The target is a carboxypeptidase regulatory-like domain-containing protein from Planctomycetota: MKRMILGLALLVMTAAGCGPDLSHLPKTVTAEGTVTLDGKPIENATVVAIADQGEYSARGVTDATGKYSLQAFEEKKGAVPGSYRVQVNKTVLTESGGGEDENSIGSVNVQYGLPKKYAAVSTSGLTLVIPDQDKSDLNFELKSN

The starting design is a 67-residue minibinder: MSEKERFEVIKEVFQKFVGKPPPNLSFDISFALKTGNFDIFRAYFGDEEEFVEFLREVRRRLRKLQQ

Modelled complex:
Amino acid sequence: MKRMILGLALLVMTAAGCGPDLSHLPKTVTAEGTVTLDGKPIENATVVAIADQGEYSARGVTDATGKYSLQAFEEKKGAVPGSYRVQVNKTVLTESGGGEDENSIGSVNVQYGLPKKYAAVSTSGLTLVIPDQDKSDLNFELKSN
Amino acid sequence: MSEKERFEVIKEVFQKFVGKPPPNLSFDISFALKTGNFDIFRAYFGDEEEFVEFLREVRRRLRKLQQ
Repeated sequence: MKRMILGLALLVMTAAGCGPDLSHLPKTVTAEGTVTLDGKPIENATVVAIADQGEYSARGVTDATGKYSLQAFEEKKGAVPGSYRVQVNKTVLTESGGGEDENSIGSVNVQYGLPKKYAAVSTSGLTLVIPDQDKSDLNFELKSN
Repeated sequence: MSEKERFEVIKEVFQKFVGKPPPNLSFDISFALKTGNFDIFRAYFGDEEEFVEFLREVRRRLRKLQQ
């Protein structure tokens, strides 16, 4: 931890002379679970959890069994305990056509591999509470209705 | 073109659209570059249209780097 982590400065992003971050990343815990759609595991779905308080996010991508593991920081595993609003995406970003006058740049399309409502925290209706302990049963059972 | 240049382009474009970047934006950018998965950014935008505009600008800027 000695590299990027200098503990003394945790309250002092105002400590102009330090330069290192607060040297303490927030505590994280293992936060894992599965994603299903109509009972079927969904591979390659991106789970993003946005904290209700603070500015932290955590993300994970489901594997072939529908399992994901949230990670908030590149430097360590897990997510910060707290309450989250969640989105689950499985989208394909494509360029449509792209006539000569557009050069393909202005024609990005989104195609949804899951019901569109899950694609944004504002519409998904999905929430998550990550307790201050490791959890592997944080499951999302999505419905195609 | 180098991965660092692409990283900076995505960062610059993101900051034009989102006034307060999340603390771990660097991780999200690195993840997107490594995986090609830009879904991770969707959560930071209020609507799909704004997210698509972000993606369009990123692609435009990255193509210019290939020149």

The site lies mostly on the target's strands, where nonpolar residues such as Val48, Val61 and Leu93 mix with polar Thr46, Asn89 and Thr91. The target also offers charged partners in Arg59, Glu95 and, on a helix, Lys116. The binder meets this surface with helices 2, 3 and 4 and nearby loops.

All structures and outcomes here are computed predictions, untested by experiment. Each variant is compared with its parent, the best design up to that point.

## Variant 1: A43V

Binder Ala43, in helix 3, rests against target Ile50. Under A43V, the predicted affinity hardly moves, and the parent stays. Valine also reaches target Val48 and Gln87, but binder Asn24 loses a hydrogen bond to the target backbone, which may offset the extra packing.

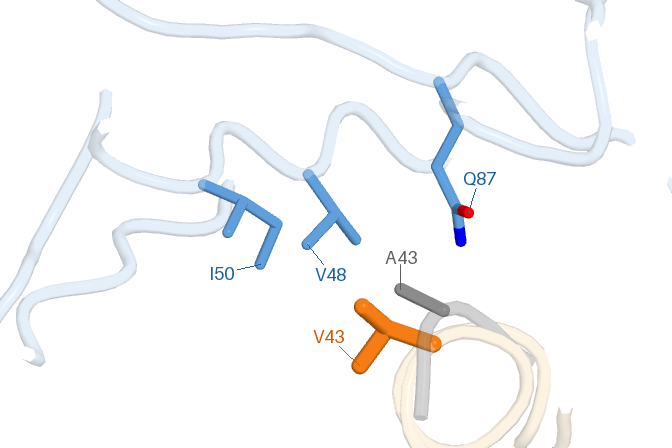
A43V beside target Val48, Ile50 and Gln87, with the old side chain gray, the new one orange and target residues blue. Throughout, dashed lines are the polar contacts of just the one model drawn; the discussion ignores those that don't recur across predictions.

## Variant 2: A43G and E48Q

A43G removes the methyl group touching target Ile50. E48Q neutralizes a helix 4 glutamate that hydrogen-bonds to target Tyr112 and pairs with Lys116. The modeled complex suggests that the pair leaves binding much as in the parent, and neither is kept. Gly43 makes little contact, while Gln48 lies against Tyr112 without either polar link. Those links may be dispensable, or a new hydrogen bond from binder Asp39 to target Asn89 may compensate.

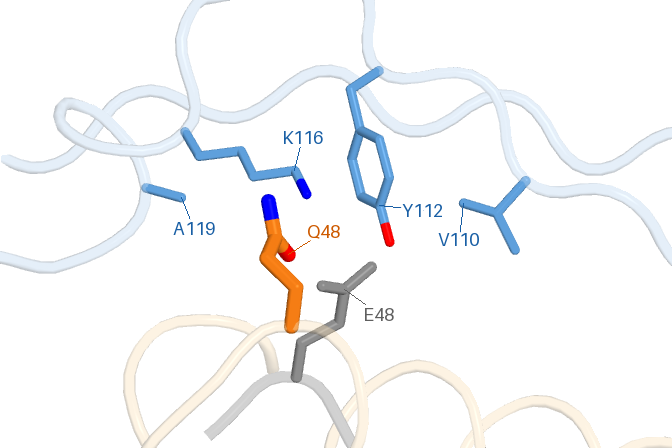
E48Q with target Val110, Tyr112, Lys116 and Ala119.

## Variant 3: P22A

Binder Pro22 sits in a loop and has no lasting contact with the target. When it comes to P22A, predicted binding stays about where it was, so proline remains. Alanine finds no partner either. A few contacts shift elsewhere, but the interface does not seem to need proline's rigidity here.

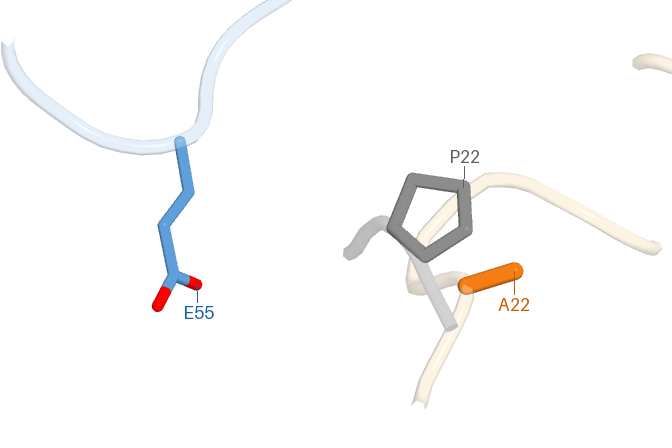
P22A with target Glu55.

## Variant 4: R60K

Binder Arg60, in helix 4, leans on target Ile105. With R60K, the expected affinity is essentially unaltered, and the parent stands. Lysine keeps that contact, probably because both residues offer a long hydrocarbon stem.

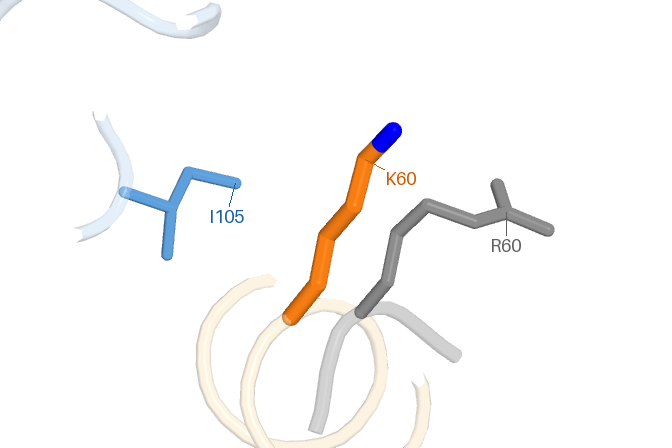
R60K with target Ile105.

## Variant 5: A43Q

This change puts a longer, polar side chain in place of binder Ala43, next to target Ile50. The short version for A43Q is much better predicted binding, and it becomes the parent.

Gln43 settles against target Val48. Nearby, binder Asn37 gains a hydrogen bond to the backbone of target Asn44, while binder Asp39 bonds to target Asn89 and touches Lys90. Glutamine may help seat this stretch of the binder. Reaching Val48 cannot be the whole explanation, since valine does that too.

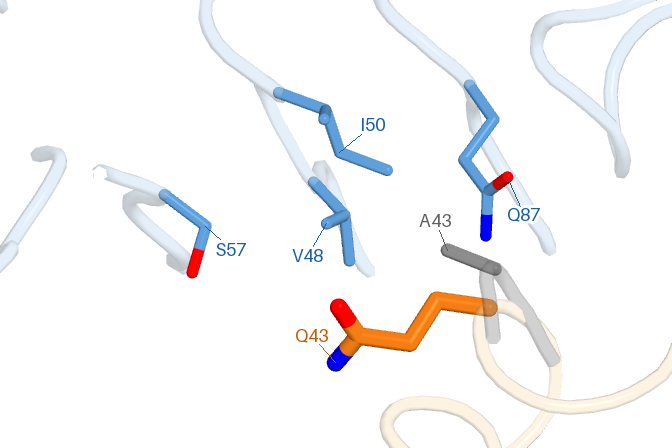
A43Q with target Val48, Ile50, Ser57 and Gln87.

## Variant 6: D28L

Binder Asp28, in helix 2, forms a salt bridge with target Arg59. Under D28L, the computed affinity drops sharply, so aspartate stays. Leucine only grazes the arginine, and binder Asp39 loses its hold on target Asn89 and Lys90. The likely cause is that a nonpolar side chain cannot answer the arginine's positive charge.

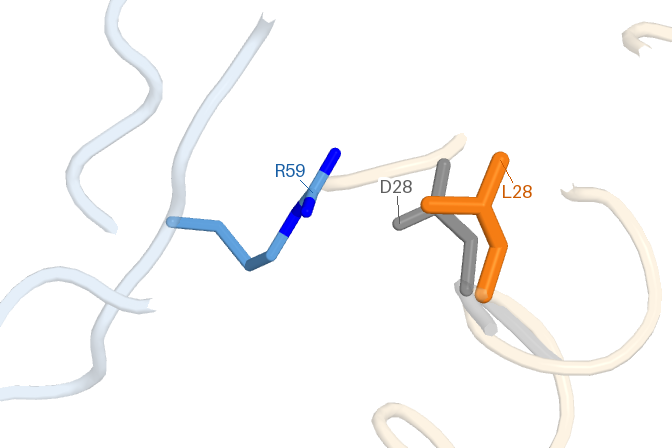
D28L with target Arg59.

## Variant 7: F51M

Binder Phe51, in helix 4, just brushes target Asn89 and Thr91. The modeled complex suggests that F51M loosens binding, and the change is dropped. Methionine makes no consistent target contact, and binder Phe31, Asn37 and Asp39 all give up interactions. The ring may therefore act as an internal brace that a flexible methionine cannot replace.

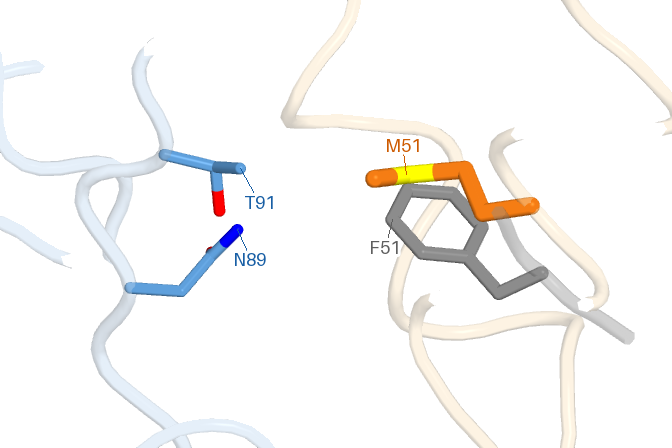
F51M with target Asn89 and Thr91.

## Variant 8: I40V

Binder Ile40, in helix 3, touches target Thr46 and Arg59. With I40V, predicted binding gets better, making this the new parent. Valine, one carbon smaller, keeps the arginine contact and lets go of Thr46. Over in helix 4, the binder's own Arg59 now presses against target Glu95. Less bulk may let the helices settle more comfortably, though the contacts do not clearly explain the gain.

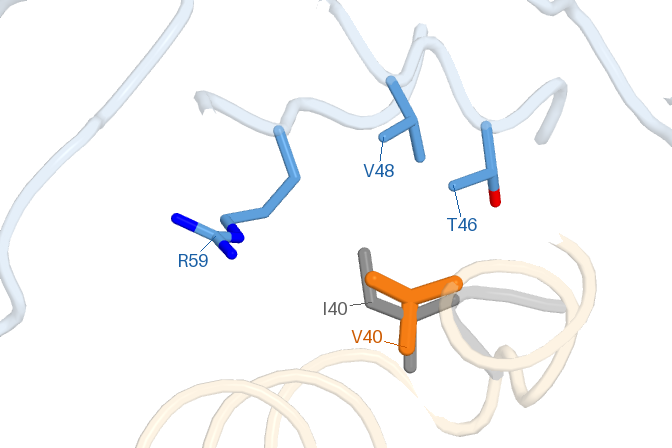
I40V with target Thr46, Val48 and Arg59.

## Variant 9: Q43K

Binder Gln43, which lies against target Val48, becomes a positively charged lysine. Predicted affinity for Q43K is badly compromised, and glutamine stays. Lysine touches target Val48 and Ile50 but brings its charge close to target Arg59. Binder Asn37 and Asp39 also lose hydrogen bonds. Repulsion plausibly unsettles this whole polar patch.

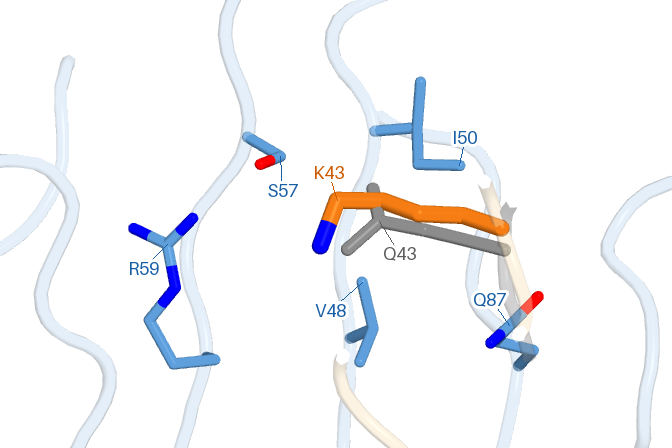
Q43K with target Val48, Ile50, Ser57, Arg59 and Gln87.

## Variant 10: P23K and V52E

Binder Pro23 is a loop residue with no stable target contact in the parent, while Val52 in helix 4 touches target Val110. In short, P23K with V52E is predicted to bind better, and both changes carry forward.

Lys23 only skims target Glu55. Glu52 keeps the Val110 contact and adds packing and a hydrogen bond with target Tyr112, taking over from binder Glu48. Binder Leu55 and Arg59 also gain contacts with target Val110 and Leu93, respectively. A snugger helix 4 is a plausible reason, but neither change is tested alone.

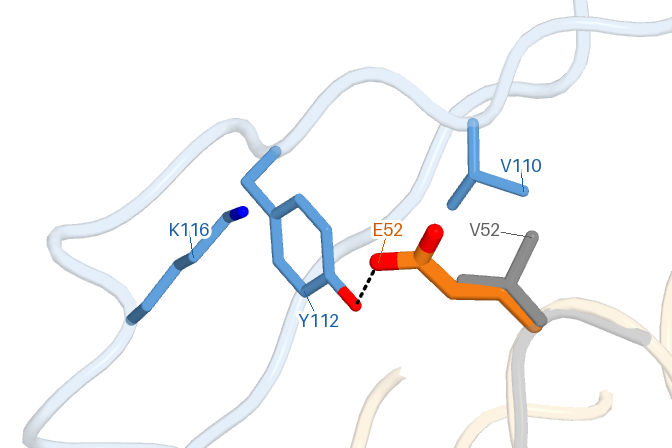
V52E with target Val110, Tyr112 and Lys116.

## Variant 11: E52Y and L55R

In helix 4, binder Glu52 engages target Val110 and Tyr112, and binder Leu55 covers target Leu93 and Val110. Under E52Y and L55R together, the modeled affinity falls steeply, and both are discarded.

Tyr52 touches Leu93 and Val110 but lacks the bond to Tyr112. Arg55 still meets Leu93 and bonds to target Thr91. Other hydrogen bonds appear, while those from binder Asp39 to target Asn89 and from binder Arg56 to the target backbone vanish. Losing the glutamate, placing a charge on a nonpolar patch, or both could be responsible.

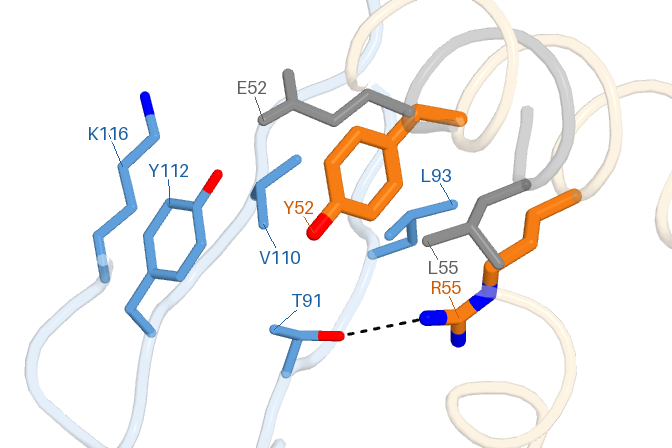
E52Y and L55R with target Thr91, Leu93, Val110, Tyr112 and Lys116.

## Variant 12: K64R

Binder Lys64, near the end of helix 4, has no regular partner on the target. The modeled complex suggests that K64R makes little difference to binding, and it is not kept. Arginine comes just within reach of target Asn103, probably too marginal a contact to matter.

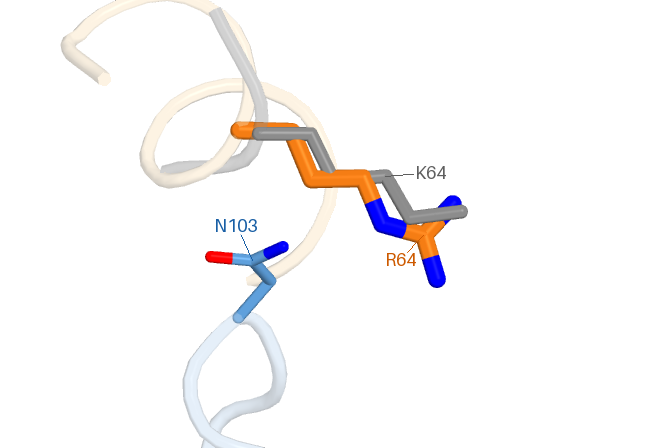
K64R with target Asn103.

## Variant 13: E3D and E48S

Binder Glu3, in helix 1, is off the interface, while Glu48 forms a salt bridge with target Lys116. When it comes to E3D with E48S, computed binding stays roughly level, and the parent is retained. Asp3 remains out of contact. Ser48 hydrogen-bonds to Lys116, and binder Glu52 picks up the salt bridge, which likely covers the loss.

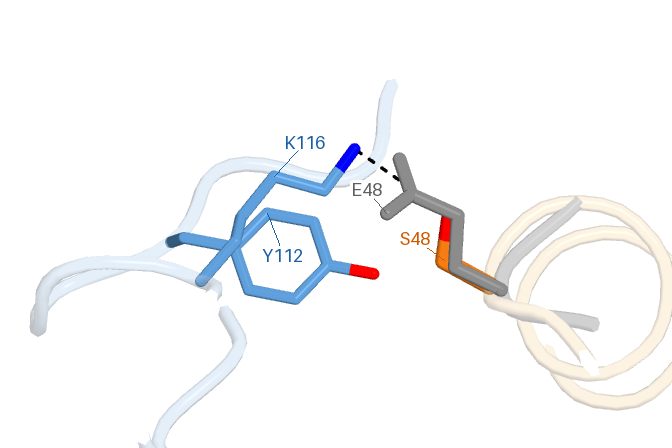
E48S with target Tyr112 and Lys116.

## Variant 14: F31Q

Binder Phe31, in helix 2, lies across target Arg59, Gly60 and Val61. Expected affinity for F31Q is weakened, so phenylalanine stays. Glutamine holds none of these contacts, and binder Thr35 also parts from Val61. A broad ring probably suits the surface around a glycine better than a flexible, polar side chain does.

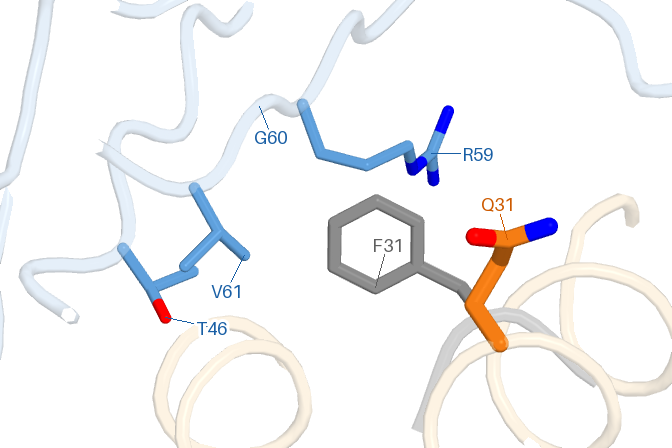
F31Q with target Thr46, Arg59, Gly60 and Val61.

## Variant 15: K4E and E48S

K4E reverses a helix 1 charge that has no target partner, and E48S again removes the glutamate paired with target Lys116. The short version is that little change in binding is predicted, and neither is adopted. Glu4 stays off the interface, while binder Ser48 and Glu52 once more share Lys116. Glu52 appears able to stand in as its charge partner.

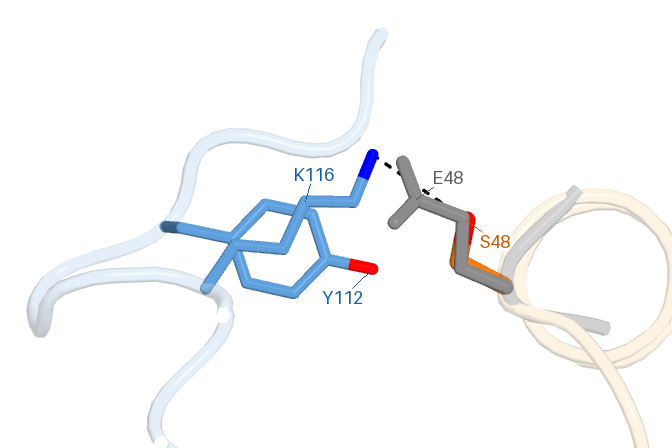
E48S alongside target Tyr112 and Lys116.

## Variant 16: T35N and K64R

Binder Thr35, in helix 2, touches target Val61, whereas Lys64 makes no lasting contact. Under T35N with K64R, the predicted affinity scarcely moves, and the parent stands. Asn35 still meets Val61, and Arg64 finds no steady partner. Binder Val40 gains contact with target Thr46, while binder Asn37 and Asp39 lose hydrogen bonds to target Thr46 and Asn89, suggesting that those bonds are not essential.

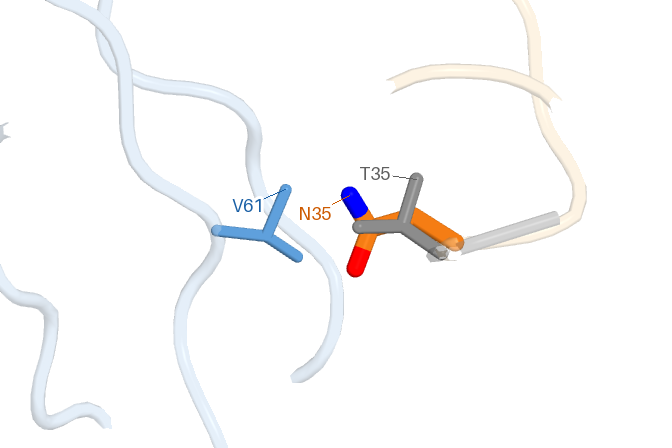
T35N with target Val61.

## The resulting design

The best design is variant 10, which carries P23K, I40V, A43Q and V52E and is predicted to bind far better than the start, with a confidently modeled interface.

Its sequence is: MSEKERFEVIKEVFQKFVGKPPKNLSFDISFALKTGNFDVFRQYFGDEEEFEEFLREVRRRLRKLQQ

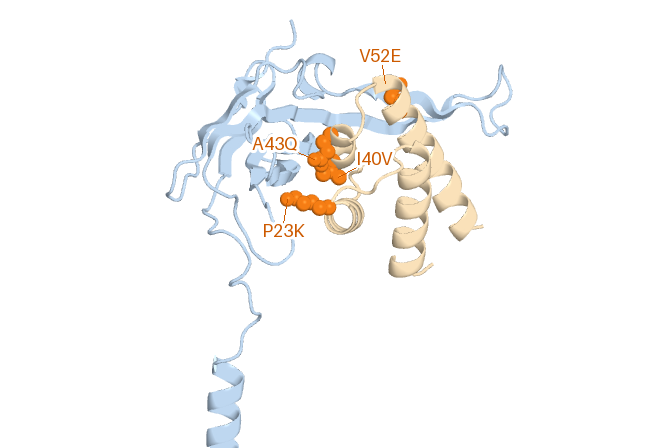
The whole final complex, with the target pale blue, the binder pale orange and side chains that differ from the start as orange spheres.

## What this target wants

Around target Arg59, the predictions favor an acidic residue at binder position 28 and an aromatic ring at 31, with binder Phe27 adding packing that no variant tests. In helix 3 they favor valine over isoleucine at 40 and neutral, polar glutamine at 43, near the hydrogen bonds made by binder Asn37 and Asp39.

Along helix 4, the favored design keeps Phe51 as a likely brace, Glu52 facing target Tyr112, and Leu55 on target Leu93 and Val110, although the evidence for 52 and 55 comes from paired changes. Binder Arg59 and Arg63, never varied, pair with target Glu95. Binder positions 3, 4, 22, 35, 48, 60 and 64 tolerate the changes tried.

The predictions argue against a positive charge at 43, a nonpolar replacement for Asp28, giving up the rings at 31 or 51, and combining tyrosine at 52 with arginine at 55.